The target is a BON domain-containing protein from Planctomycetota: MPLVIADSTPDNLCRRIEASIQRVVEVHDFSCSVEDGKLILRGQVESRDDALMCVVVARSVPGVETIVSDIKVLG

The starting antibody Fv, with VH and VL each numbered sequentially, is: VH: EVQLVESGAEVKKPGSSVKVSCKASGDNFRKLALSWVRQAPGQGLEWMGGILILLDAINYAQKFQGRVTITADESTSTAYMELSSLRSEDTAVYYCARLGAMEAGGGIYQLAMDVWGQGTTVTVSS VL: QSALTQPASVSGSLGQSVTISCTGSSSDVSRIKYVSWYQQHPGKAPNLMIYDTNRASGVSNRFSGSKSGNTASLTISGLQAEDEADYYCSSDLRQLITVFGGGTKLTVL

Predicted starting complex, target first:
Amino acid sequence: MPLVIADSTPDNLCRRIEASIQRVVEVHDFSCSVEDGKLILRGQVESRDDALMCVVVARSVPGVETIVSDIKVLG
Amino acid sequence: EVQLVESGAEVKKPGSSVKVSCKASGDNFRKLALSWVRQAPGQGLEWMGGILILLDAINYAQKFQGRVTITADESTSTAYMELSSLRSEDTAVYYCARLGAMEAGGGIYQLAMDVWGQGTTVTVSS
Amino acid sequence: QSALTQPASVSGSLGQSVTISCTGSSSDVSRIKYVSWYQQHPGKAPNLMIYDTNRASGVSNRFSGSKSGNTASLTISGLQAEDEADYYCSSDLRQLITVFGGGTKLTVL
């Protein structure tokens, strides 16, 4: 039973995505915005696997259909 | 490199359940997103459900809601799909597949099934 | 009815080109932005060929993907016998949901 407290504003969407990502990936300087109907992820991670995981996590959250990742791999 | 190995073929009677396993190797199991897809003889591919293991985030196709259960066991790196109340129409090959993040260009990403298990044949007959 | 419509079959002669279409539902405000293509030979698991308009690793440059409006297309040039297979399009929907087209049988003449 999904009980979703839906607030589709860009700020609430990004807050949910950040919360989900930070549970599973350490992302430095994370930011999230919605620009021109696209969800933009930014930050730095330690590995490419972590960068891709951020995308997968964002895709699992209800919201904007297009995901753009500008997350950089340190290294 | 991720590899997915599924459990062996099963013959089941109507009304029973089947639980197909999908053992992952070659990558961090917790970081996988997996889908289950079936294909009845001579028919097309049919998505059944998916799981993002790390968050235990699960979705099922509406057609199977109430009959399908997807689970994962991190200690054995194995995911499971259980289908209950089997009917002859459930005779099919059941695949597990990894949903990988794929860059489509310009930083835009989508998910696609880039690694597939070999399939598990389930036959439901009396 | 499938949310993604493919022709049931297409055929082409060795060396020719064929195109397989994949169209979203006409009256639904389609959220199908990213279509992938899978090839399946008899008795085998499907294999990812194209994601959006990009070839998956190891896929011959004879395979290309394109899209226009609510339709994605797979084009196979220089047809070879081994291209005879079933081809499925799929759409990545949000929340891990995937939808498949009905599939297209390619016959190489």

All structures and binding effects here are model predictions, so experiments might show something different.

Step 1 makes the mutation VH L52→R, and predicted binding is much weaker. This CDR-H2 leucine rests against the target's helical V56 and V57, whereas the arginine variant cannot be docked reliably. A charged group is probably hard to accommodate against two nonpolar valines.

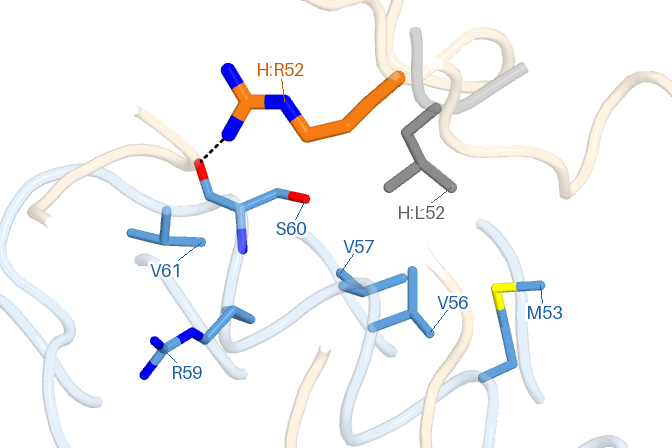
VH L52→R near target V56, V57 and S60, with the old side chain gray, the new one orange and target residues blue. These views use one predicted model apiece and draw its polar contacts as dashes; the text goes by what most predictions agree on, which may be fewer bonds.

In step 2, VH L111→W decreases predicted affinity. Both side chains reach from CDR-H3 to target V56 and R59, but with tryptophan, VH L52 loses target V57 and VH L55 loses target R23 and V24. The bulky ring seems to keep its own contacts at the expense of CDR-H2.

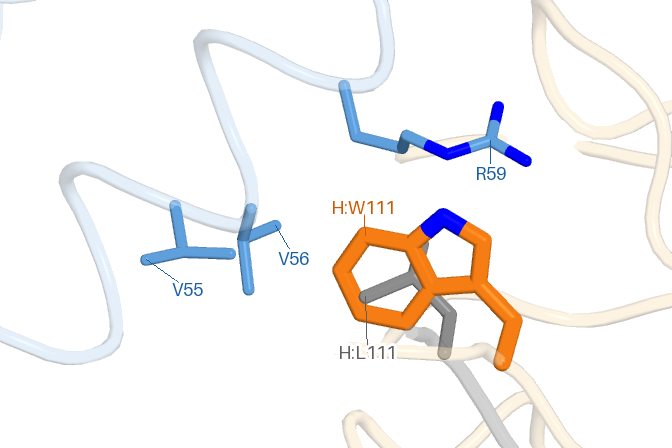
VH L111→W with target V55, V56 and R59.

Step 3, VL K33→N, leaves predicted binding about the same. The CDR-L1 lysine only grazes target E65 and T66, so little is lost when asparagine makes no lasting contact. The starting design remains the parent sequence.

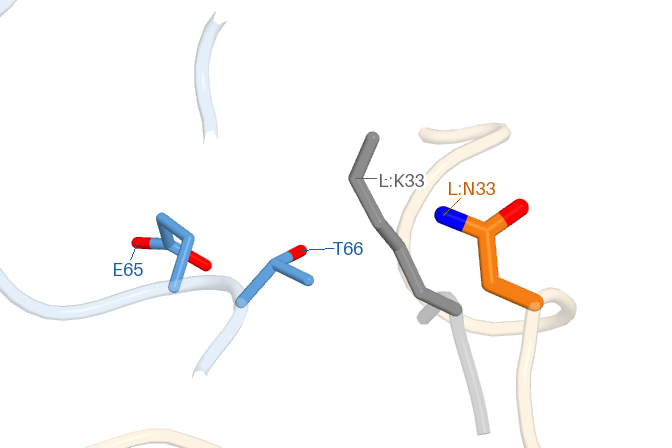
VL K33→N with target E65 and T66.

With VL R94→G in step 4, predicted affinity increases. The CDR-L3 arginine brushes target R59, P62, G63 and E65, and glycine brushes only R59. Meanwhile, VL Y34 gains packing against target R59 and a hydrogen bond to the E65 backbone. Removing a large, positive side chain beside a target arginine may let the neighboring loops settle. This variant becomes the parent sequence.

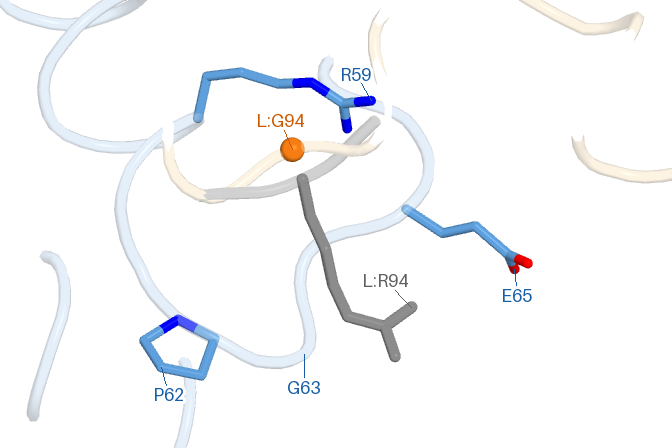
VL R94→G with target R59, P62, G63 and E65.

Step 5 combines VH E103→Q + VH L111→R, and the variant is expected to be a much weaker binder. VH E103 has no stable partner, while VH L111 lies against target V56 and R59. The variant yields no trustworthy complex. Placing arginine beside target R59 is a plausible cause, although the two mutations are not separated.

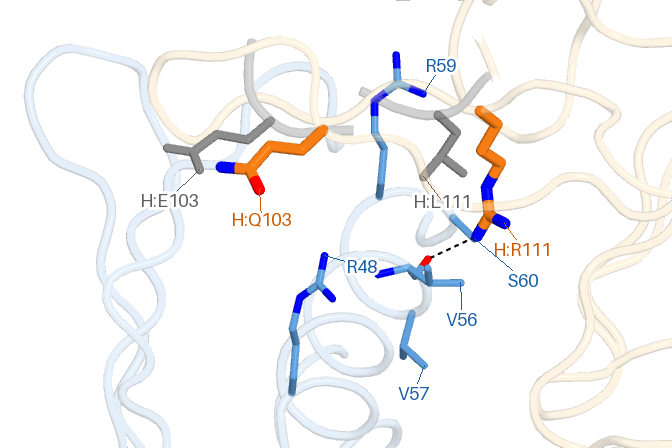
VH E103→Q + VH L111→R with target R48, V56 and R59.

Step 6 introduces VH L54→I, and predicted binding is stronger. Either isomer contacts target V24 from CDR-H2, and VL Y34 loses its packing against target R59, so the contacts do not explain the gain. The mutation joins the parent sequence.

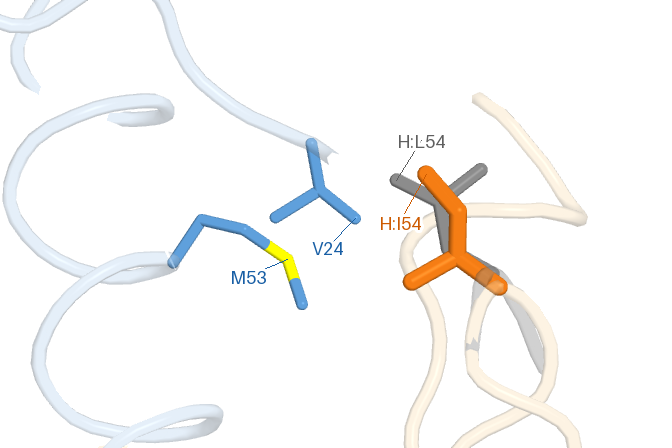
VH L54→I with target V24 and M53.

In step 7, VH L55→W + VH A101→W sharply decreases predicted affinity. In CDR-H2, VH W55 keeps target V24 and V57 but trades R23 for S20. In CDR-H3, VH W101 keeps target L52 but trades V55 for V56. The backbone hydrogen bond between VH Y109 and target I67 disappears, as does the packing of VH L111 against target R59 and of VL Y34 against target T66. Together, the large rings probably push the binder out of position.

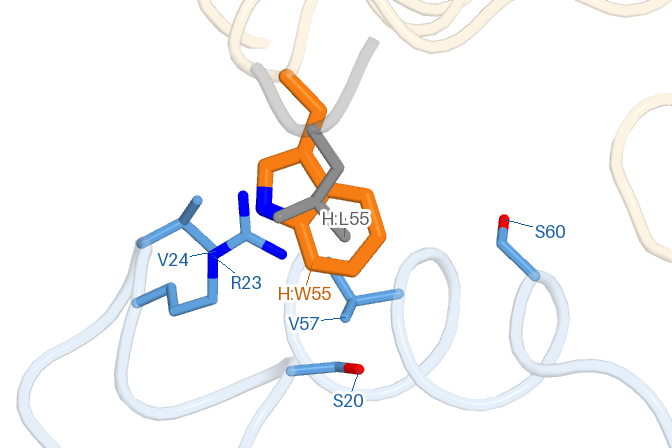
VH L55→W with target S20, R23, V24 and V57.

Step 8 tests VL Y34→N, and predicted affinity is essentially unchanged. The CDR-L1 tyrosine lies against target T66 and hydrogen-bonds to it, whereas asparagine merely skims R59 and E65. The T66 contact appears dispensable, but the parent sequence keeps tyrosine.

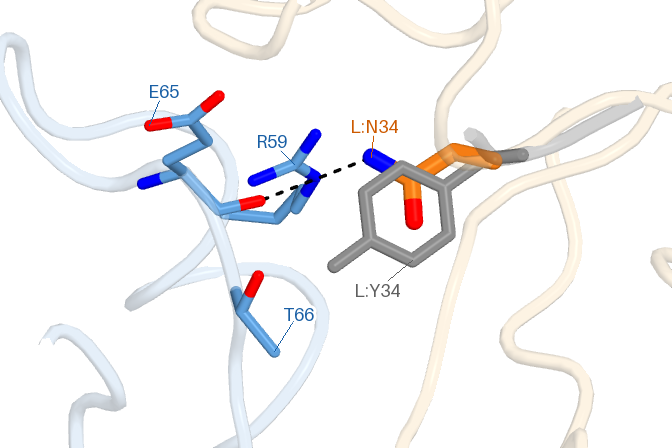
VL Y34→N with target R59, E65 and T66.

After VL Q95→T in step 9, predicted binding stays level. Threonine preserves this CDR-L3 position's backbone hydrogen bond with target R59 and its packing against P62. A salt bridge between VL K33 and target E65 is lost at no evident cost. The mutation is not retained.

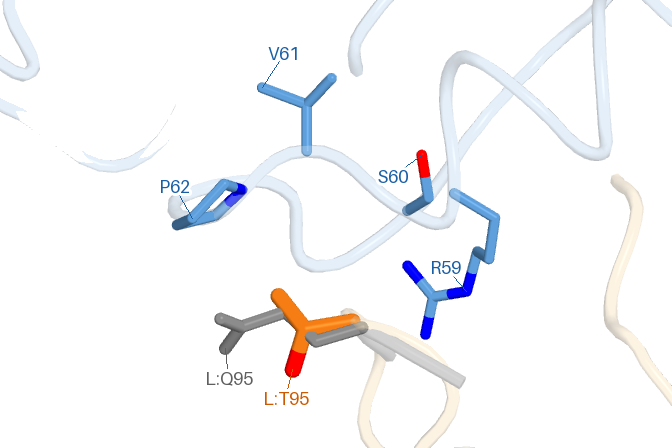
VL Q95→T with target R59 and P62.

Step 10 pairs VH K31→R + VH A57→T, and the result is expected to be a stronger binder. In CDR-H1, arginine keeps lysine's salt bridge to target D50 and its contact with M53, and adds a salt bridge to D49. VH position 57, in CDR-H2, makes no persistent contact before or after. Arginine's broad guanidinium group suits adjacent carboxylates and may explain the gain, though neither mutation is tested alone. Both enter the parent sequence.

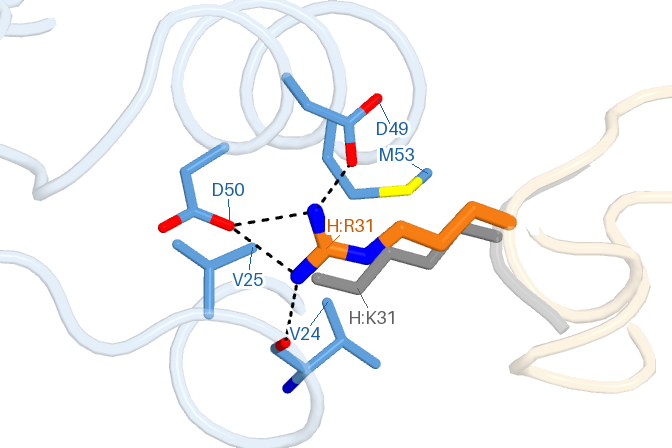
VH K31→R with target D49, D50 and M53.

With VH L55→Q + VH Y109→T in step 11, predicted binding is weaker. Glutamine keeps target V57 and hydrogen-bonds to the S20 backbone, but gives up R23 and V24. Threonine keeps target V55 and the backbone pairing with I67, even adding a hydrogen bond there, but loses tyrosine's packing against target L52 and S69. VH G107 also loses its backbone bond to target S69. The new polar contacts apparently cannot replace what the pair removes.

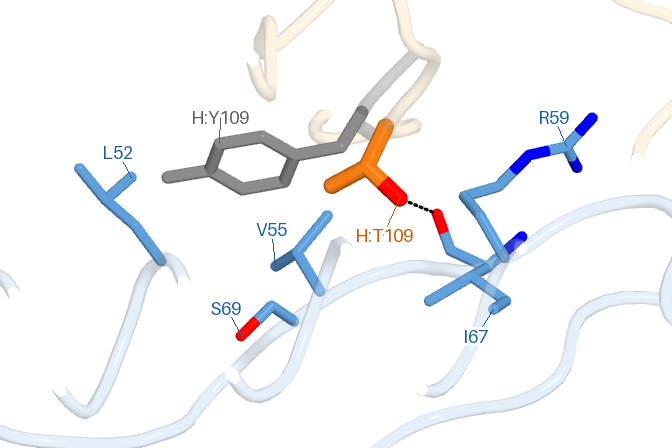
VH Y109→T with target L52, V55, I67 and S69.

Step 12, VL G94→A, has little effect on predicted affinity. Alanine adds glancing contacts with target V61 and V64 to the one with R59, while VL K33 and VL Y34 lose their hydrogen bonds to target T66. Glycine stays, but the gain in step 4 probably reflects the removal of arginine more than any special flexibility of glycine.

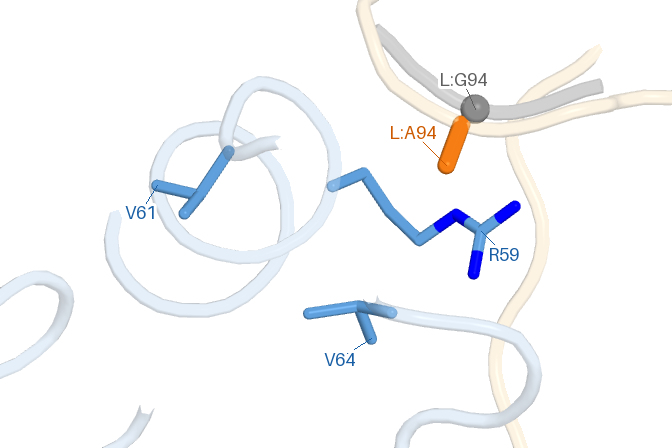
VL G94→A with target R59, V61 and V64.

In step 13, VL Q95→W gives predicted binding similar to that of the parent sequence. Tryptophan maintains the backbone bond to target R59 and the contact with P62. VH R31 loses its bridge to target D49, and the CDR-L1 hydrogen bonds to target T66 disappear. This cautions against attributing step 10 to the D49 bridge alone. Glutamine is kept.

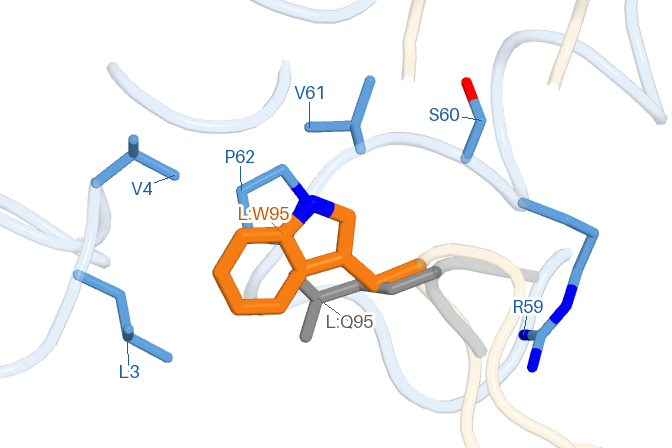
VL Q95→W with target L3, V4, R59 and P62.

Step 14 makes VH L52→N + VH Y109→F, and predicted affinity decreases. Phenylalanine reproduces tyrosine's contacts with target L52, V55, I67 and S69. Asparagine, however, leaves target V56 and V57 to hydrogen-bond with S60. Elsewhere, VH L55 loses target R23, and target D49 parts from both VH R31 and the like-charged VH D27. Lost hydrophobic packing at VH position 52 is the likelier cause, consistent with step 1, but the pair cannot prove it.

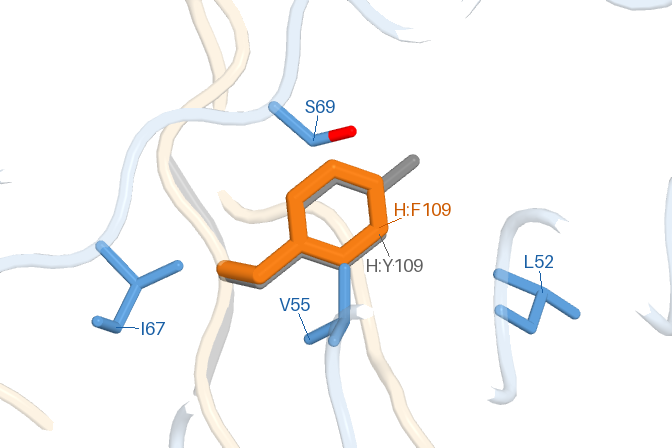
VH Y109→F with target L52, V55, I67 and S69.

With VL Q95→G in step 15, predicted affinity hardly moves. Glycine gives up target P62, and CDR-L1 again loses its hydrogen bonds to target T66, yet the backbone bond to R59 survives. Since glutamine, threonine, tryptophan and glycine fare alike, this position seems to work through its main chain. The parent sequence is unchanged.

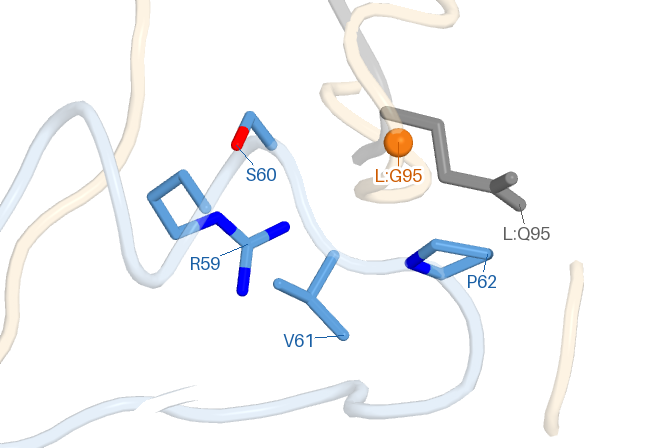
VL Q95→G with target R59 and P62.

Step 16 combines VL K33→N + VL L93→E, and predicted binding is about the same. In this parent sequence, VL K33 forms a salt bridge with target E65 and a hydrogen bond with T66, and asparagine makes neither. At VL position 93, both leucine and glutamate only graze target R59. The lost polar contacts may be worth little because water competes for them. Neither mutation is kept.

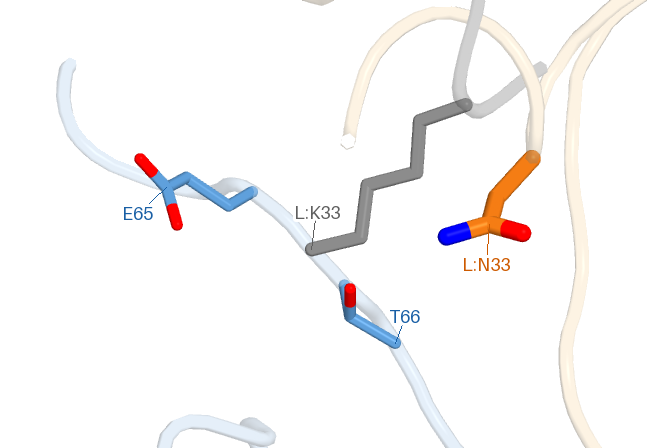
VL K33→N with target E65 and T66.

The best design carries VH K31→R + VH L54→I + VH A57→T + VL R94→G and is expected to be a much stronger binder than the starting Fv: VH: EVQLVESGAEVKKPGSSVKVSCKASGDNFRRLALSWVRQAPGQGLEWMGGILIILDTINYAQKFQGRVTITADESTSTAYMELSSLRSEDTAVYYCARLGAMEAGGGIYQLAMDVWGQGTTVTVSS VL: QSALTQPASVSGSLGQSVTISCTGSSSDVSRIKYVSWYQQHPGKAPNLMIYDTNRASGVSNRFSGSKSGNTASLTISGLQAEDEADYYCSSDLGQLITVFGGGTKLTVL

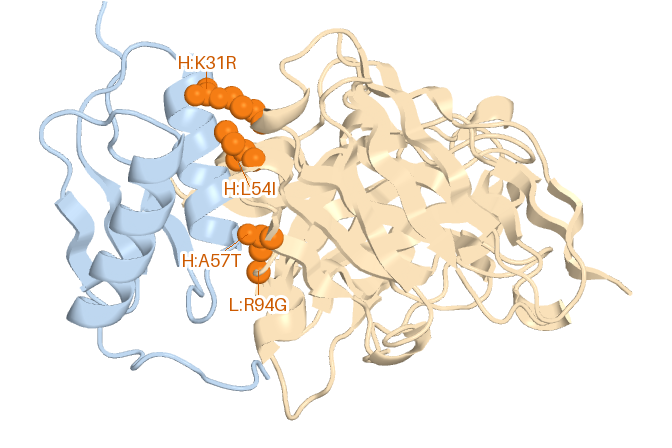
The final complex, with the target pale blue, the binder pale orange and side chains that differ from the start as orange spheres.

Against this target, the predictions favor moderately sized hydrophobic side chains over the helical surface: leucines at VH 52 and 55 and isoleucine at VH 54 covering target V24, V56 and V57, leucine at VH 111 beside target R59, and a small alanine at VH 101. They also favor an aromatic ring at VH 109, with the CDR-H3 backbone paired to target I67 and S69, and arginine at VH 31 facing target D49 and D50. The preferences at VH 31, 55, 101 and 109 rest on paired mutations and are less certain.

On the VL side, the predictions favor a small, uncharged residue at position 94, while positions 33, 34 and 95 tolerate the substitutions tried. VL D92 keeps its salt bridge with target R59, although its importance is untested. The changes to avoid are those that accompany weaker predicted binding: charged or polar residues in place of the VH leucines, and tryptophans crowded into the hydrophobic center of the interface.